Designing a minibinder against EthD

The target is the ethyl tert-butyl ether degradation protein EthD from Actinomycetes.

Target sequence: MIATDTTGSTDRTDRTDRTDPSDPAAAPARFIVLWERPTDPEAFERHYRDVHIPLAGKIPGLRSYAICDNPLPVRGEPYFRVAELRWDTMDDLRVGIASPEGDATAKDVEELQRYAECRSFVLGPFEELLEGLRG

Starting binder sequence: MSKEELEKMSSAELRELIADLEIQMEKIHKASAELRKEGDASEEMLEALSILYAIASEPTKQIREINEALAKLEQ

In silico complex, binder last:
């Protein structure tokens, strides 16, 4: 039966536990925050750990909240921290952002901005440009 | 207002500026809350919030710079 691939979760490569990137409705949605170096890193870290992370952890539907500290610059300005918050879908992200918990987290970004500038953006599905790469 | 201009101001003048900026931020927070009340978690709601956050960026930066100027005056 040629339609045996109707089960989109049966990837026959070593990617079987990954989300199907070819289905935009199933693609994860990500909120990315790029933090510049804080003027008072110790105060920034205390607030981030003690207040910001617990607030963001309450956002509905959130699947992951991860950071990378002091990413190595290749080109352009260096950053102090990259944060990624991830939901299963763009609709889930929008529900999270619209929630009271999302509002509280967004307002708390202003407290962190007393120490550091940030840039942020929302990412939807990535377009794979090179067919045939491993995975 | 430039950092040069802030450094010429008294503590009282700086605190008055912060109070004005906080009123401005409260208006932005109220607009955000109204968007969320109307929000059906739509793409349009997220885009409107993005605009409000962009509007908030300058007053947030100014509050940070004023607090830095106040800290220098007290040292």
């Amino acid at each position: 039966m040629i339609a045996t691939d109707t089960t989109g979760s049966t990837d026959r490569t070593d990617r079987t536990d990954r989300t199907d990137p070819s289905d935009p409705a199933a693609a994860p949605a990500r909120f990315i925050v790029l933090w510049e170096r804080p003027t008072d890193p110790e105060a920034f870290e205390r607030h981030y750990r003690d207040v910001h992370i617990p607030l963001a952890g309450k956002i509905p539907g959130l699947r992951s909240y991860a950071i990378c500290d002091n990413p190595l610059p290749v080109r352009g300005e260096p950053y102090f921290r990259v944060a990624e918050l991830r939901w299963d879908t763009m609709d889930d992200l929008r529900v999270g952002i619209a929630s009271p918990e999302g509002d509280a987290t967004a307002k708390d970004v202003e407290e962190l901005q007393r120490y550091a500038e940030c840039r942020s953006f929302v990412l939807g599905p990535f377009e794979e440009l090179l067919e045939g790469l491993r995975g | 207002m430039s950092k040069e201009e802030l450094e010429k101001m008294s503590s009282a003048e700086l605190r008055e500026l912060i109070a004005d900026l906080e009123i401005q931020m409260e208006k932005i927070h109220k607009a955000s809350a109204e968007l969320r009340k109307e929000g059906d978690a739509s793409e349009e709601m997220l885009e409107a919030l993005s605009i409000l956050y962009a509007i908030a960026s300058e007053p947030t930066k100014q509050i940070r710079e004023i607090n830095e100027a106040l800290a220098k005056l007290e040292q």

All structures and binding outcomes here are computed predictions, and none comes from an assay.

Candidate 1. Q: What does R36E, in helix 2 of the starting binder, do? A: Predicted affinity decreases, so the starting design remains the parent, the best design so far. R36 forms a salt bridge with target D103, hydrogen-bonds to the backbone of target I97 and lies against target A98. The mutant has no reliable pose, but glutamate plausibly repels D103 and cannot donate that hydrogen bond.

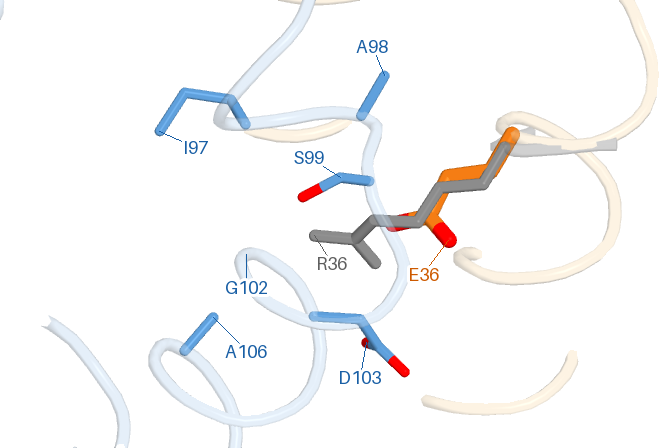
R36E, overlaid on the parent's pose, with the old side chain gray, the new one orange and target residues, including I97, A98 and D103, blue. The close-ups each come from a single predicted structure, whose polar contacts are dashed; only those that persist from model to model count as bonds in the text.

Candidate 2. Q: How does the binder fare with A41L+L49R? A: Predicted affinity is lower, and the parent stays. A41, in a loop, rests on target R94 and V95, while L49, in helix 3, grazes target I97. With the new pose uncertain, either added bulk or a charge beside a nonpolar residue could be responsible.

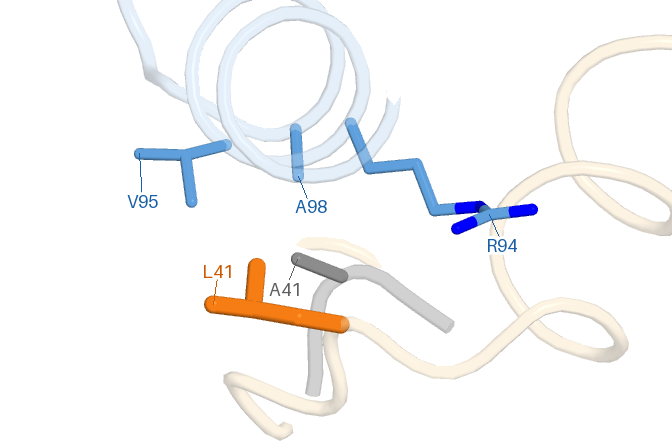
A41L beside target R94, V95 and A98.

Candidate 3. Q: What follows from M25Y+R36H+T60E? A: Predicted affinity decreases, and the set is dropped. In the parent, M25 meets target E110 and T60 meets target Q113. Histidine, shorter than arginine and usually neutral, probably cannot replace R36 at target D103, but the candidate has no dependable pose and no mutation is isolated.

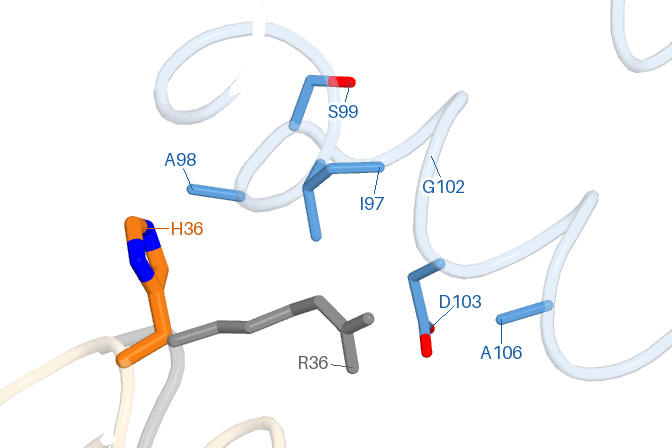
R36H, overlaid on the parent's pose, near target I97, A98 and D103.

Candidate 4. Q: What about E43V, early in helix 3? A: The candidate has lower predicted affinity and is set aside. E43 lies against target R94. Valine removes a negative charge near that arginine, which may explain the loss, though the model cannot place this mutant with confidence.

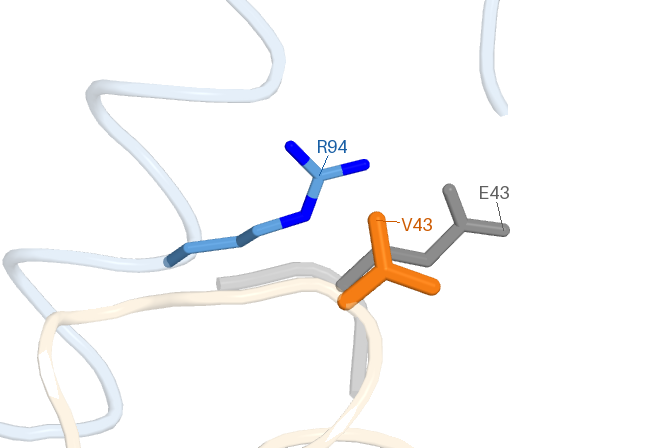
E43V beside target R94.

Candidate 5. Q: What happens with K61A+R64F, further along helix 3? A: Predicted affinity decreases, leaving the parent in place. K61 only brushes target E117, whereas R64 forms a salt bridge with it and leans on target R114. The new contacts are unresolved, but removing both positive charges near E117 is a plausible cost.

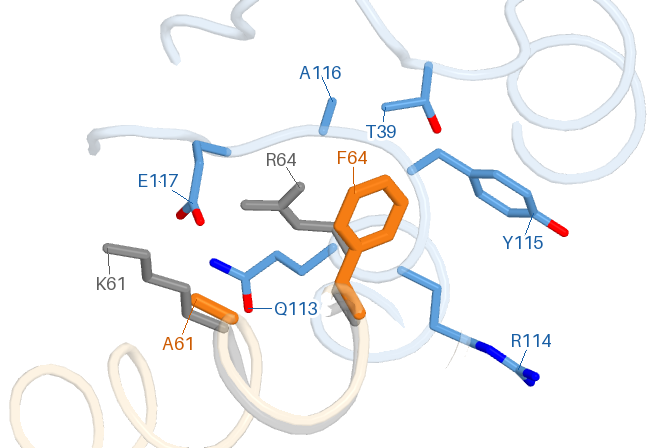
K61A+R64F, overlaid on the parent's pose, near target Q113, R114 and E117.

Candidate 6. Q: How does A41S+R64Y+E68Y compare with the parent? A: Its predicted affinity is lower, so it is discarded. Tyrosine, like phenylalanine, cannot keep R64's salt bridge to target E117. However, serine also makes the loop contact more polar, and E68, which skims target T39, changes too. No trustworthy pose separates these effects.

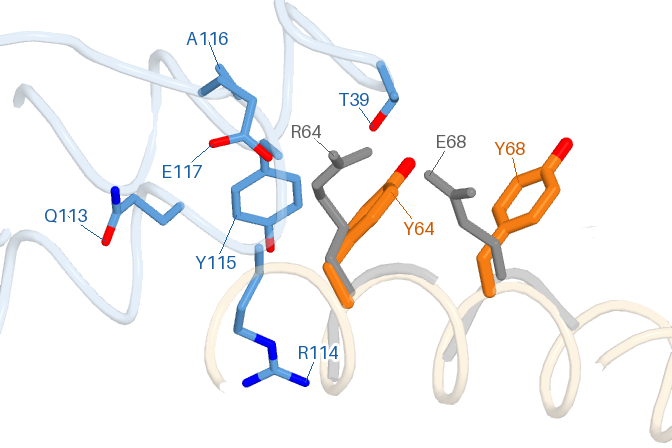
R64Y+E68Y, overlaid on the parent's pose, near target T39, R114 and E117.

Candidate 7. Q: What comes of A41F+L46A+N67D? A: Predicted affinity decreases, and the parent is retained. L46 rests against target R94 and I97, while N67 has no stable target contact. Trimming L46 may leave a gap, and phenylalanine may crowd the loop, though the pose is too uncertain to confirm either.

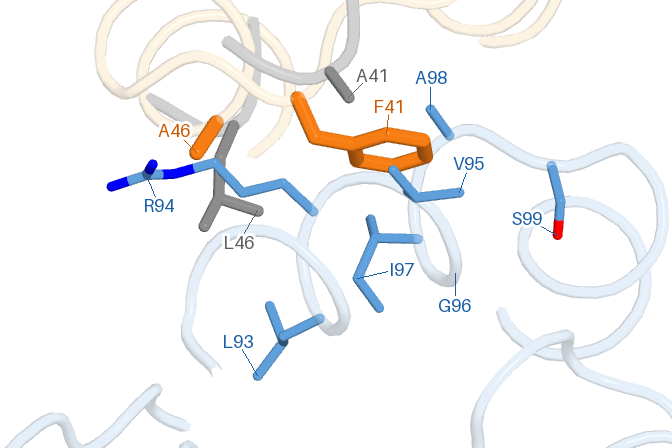
A41F+L46A, overlaid on the parent's pose, near target R94, V95 and I97.

Candidate 8. Q: What does S50L do in helix 3? A: Predicted affinity increases greatly, and this becomes the parent. S50 makes no lasting contact, but leucine reaches target strand residues F31 and V122. Binder L46 also gains target L93, and binder L49 takes over from M45 against target A98. The likely benefit is burial of a nonpolar patch that serine is too small and polar to cover.

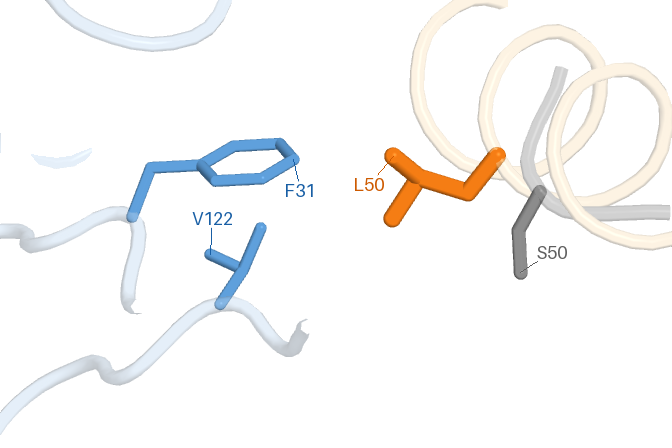
S50L beside target F31 and V122.

Candidate 9. Q: What is the effect of R36K+L46F+K61R? A: Predicted affinity is far lower, so none is kept. K36 preserves the salt bridge to target D103 but loses the hydrogen bond to target I97's backbone. F46 keeps leucine's partners, yet binder L50 loses target V122, perhaps displaced by the ring. R61 settles on target E117 and binder E43 pairs with target R94, but these gains evidently do not compensate.

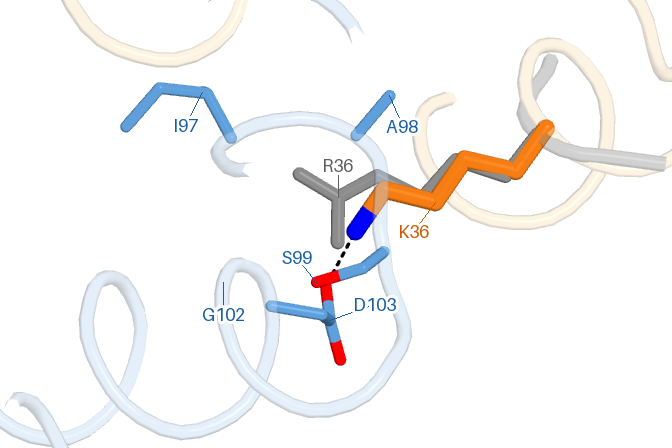
R36K near target I97, A98 and D103.

Candidate 10. Q: What does M45Q do? A: Predicted affinity is about the same, and the parent keeps M45. Both side chains only graze target A98, so polarity at this edge of the interface seems to matter little.

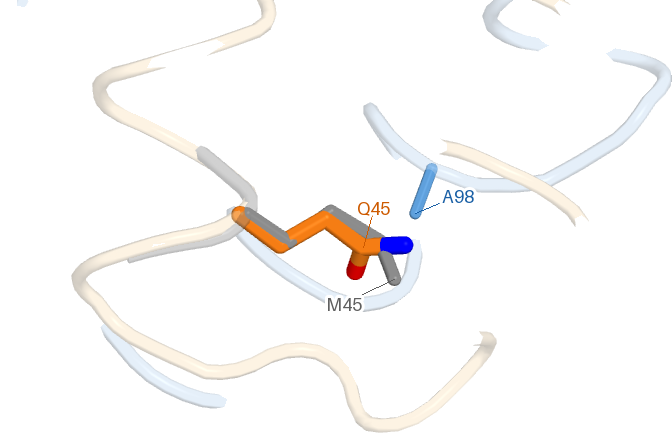
M45Q beside target A98.

Candidate 11. Q: How does R36K+A41K+A56G fare? A: Predicted affinity decreases sharply, and the parent stands. No convincing pose emerges. K36 may again miss the backbone hydrogen bond, K41 brings positive charge toward target R94, and glycine may loosen helix 3 where A56 brushes target E110. Any of these could contribute.

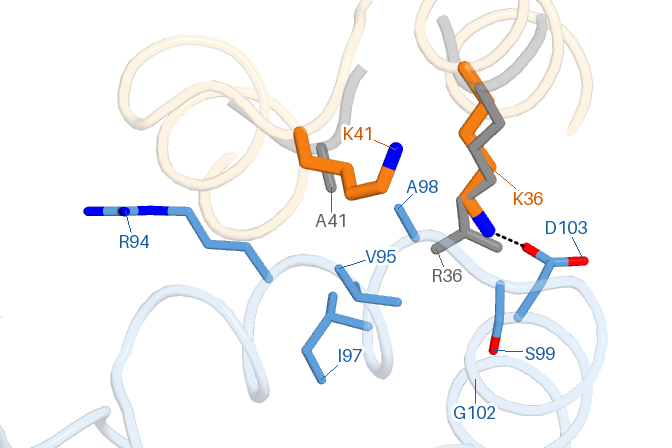
R36K+A41K near target R94, V95, I97 and D103.

Candidate 12. Q: What results from I55V+T60V+K61R? A: Predicted affinity is higher, and all three pass into the new parent. V60 keeps threonine's contacts with target E110 and Q113 and adds target R114, plausibly fitting against their nonpolar stems. R61 turns a glancing contact with target E117 into a salt bridge. Position 55 has no steady target contact either way. No mutation earns sole credit, and K61R also appears in unsuccessful candidate 9.

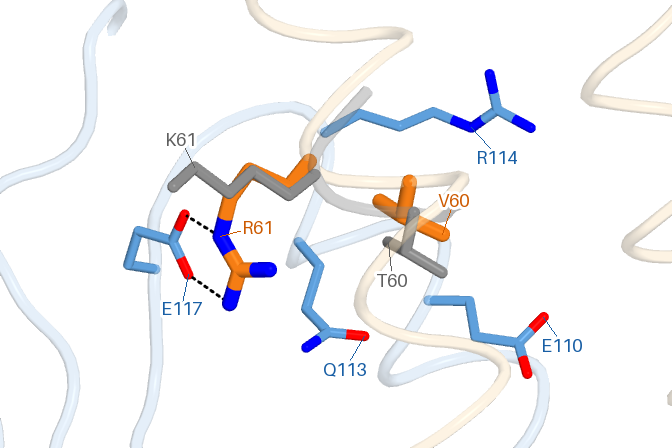
T60V+K61R near target E110, Q113, R114 and E117.

Candidate 13. Q: What happens with L49W+L50I? A: Predicted affinity is much lower, so both leucines stay. W49 shifts from target A98 to F31 and I97, while I50 loses its hold on target F31 and V122. Binder L46 and Y53 lose target I97, and binder E22 loses its salt bridge to target R114. Tryptophan may displace its neighbors, or isoleucine's branching may not suit the patch.

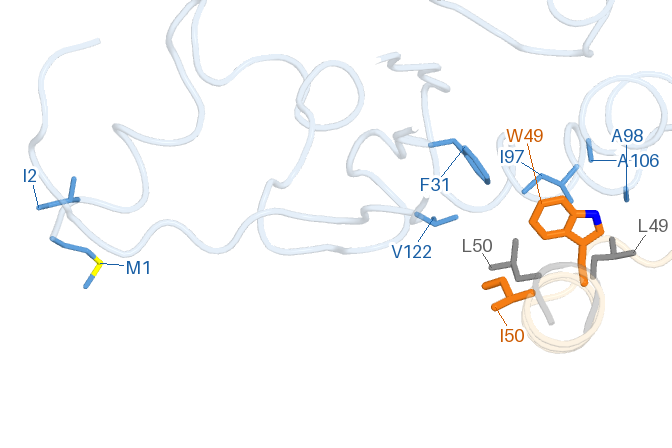
L49W+L50I near target F31, I97, A98 and V122.

Candidate 14. Q: What does the loop mutation A41G do? A: Predicted affinity decreases, and alanine is kept. Glycine loses target V95 and scarcely reaches target R94. Although binder M45 regains target A98, binder E22 and V60 both lose target R114. Alanine's methyl group probably helps seat the loop and limits its flexibility.

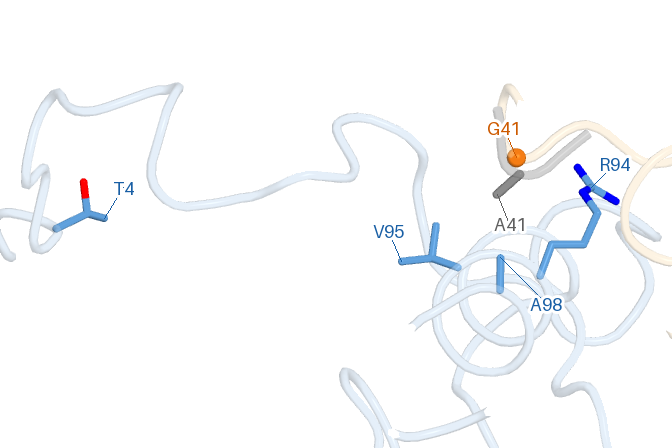
A41G near target R94, V95 and A98.

Candidate 15. Q: What about A56K in helix 3? A: Predicted affinity is lower, and the parent is unchanged. Where alanine barely meets target E110, lysine forms a salt bridge and also hydrogen-bonds to target A106's backbone. Binder Y53 gains target F31 too. However, binder E22 loses its salt bridge to target R114, S57 its hydrogen bond to target Q113, and V60 its contact with target E110. The new bonds appear to cost more than they supply.

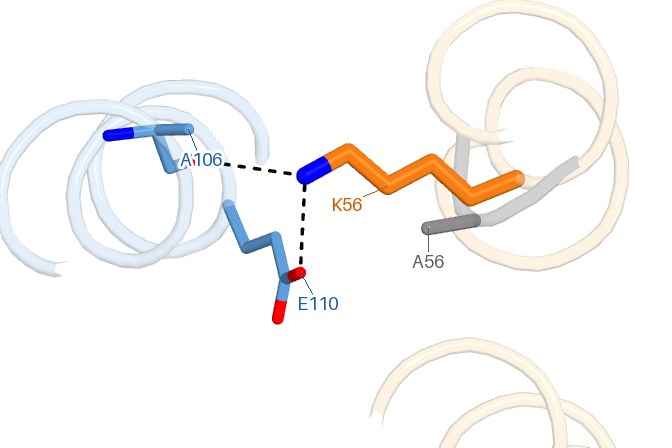
A56K beside target A106 and E110.

Candidate 16. Q: What follows from Y53M+L73K? A: Predicted affinity increases, and both mutations are kept. Y53 touches target I97 and A106, whereas M53 keeps only A106 and binder L49 picks up I97. Binder E43 leaves target R94, and position 73 has no stable target contact before or after. Flexible methionine may let its neighbors fit better, but the contacts do not clearly explain the gain, and neither mutation is tested alone.

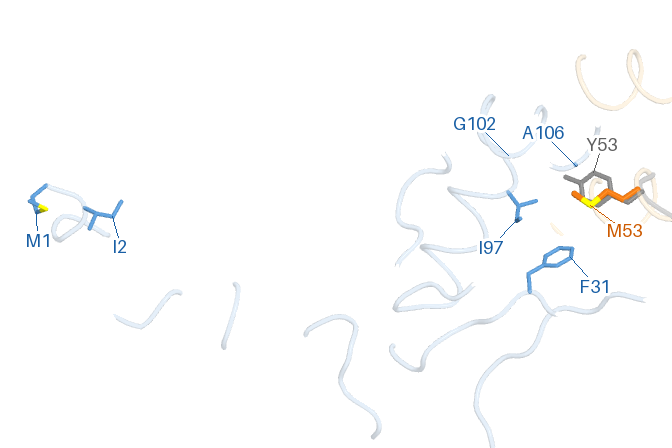
Y53M near target F31, I97 and A106.

Candidate 16 is the best design overall, carrying S50L+Y53M+I55V+T60V+K61R+L73K. Its predicted affinity is far higher than the starting binder's, and its interface is modelled with confidence.

Final binder sequence: MSKEELEKMSSAELRELIADLEIQMEKIHKASAELRKEGDASEEMLEALLILMAVASEPVRQIREINEALAKKEQ

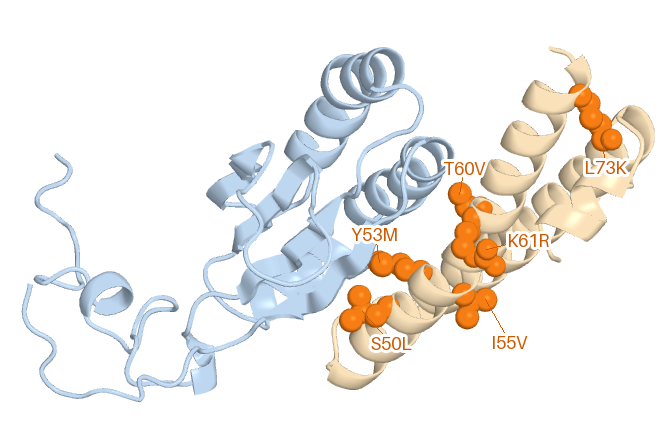
The final complex, with the target pale blue, the binder pale orange and side chains that differ from the start as orange spheres.

What does this target want from a binder? The predictions favor a nonpolar center, above all leucine at binder position 50 against target F31 and V122. Beside it, binder L46 and L49 cover target L93, R94, I97 and A98, and binder M53 meets target A106. The loop appears best served by alanine at 41, against target R94 and V95.

Around that center, the predictions favor arginine at binder 36, for target D103 and the nearby backbone, and arginine at 64 for target E117. Binder V60 and R61 are favored as part of a group, though R61 ends up touching E117 without a salt bridge. The final model also holds binder M25 and H29 against target E110, S57 against target Q113 and E22 against target R114.

The predictions disfavor glutamate at binder 36, glycine at 41, valine at 43 and lysine at 56. With less certainty, since these occur only in combinations, they also disfavor lysine or histidine at 36, larger residues at 41, isoleucine at 50 and aromatic rings at 46, 49 and 64.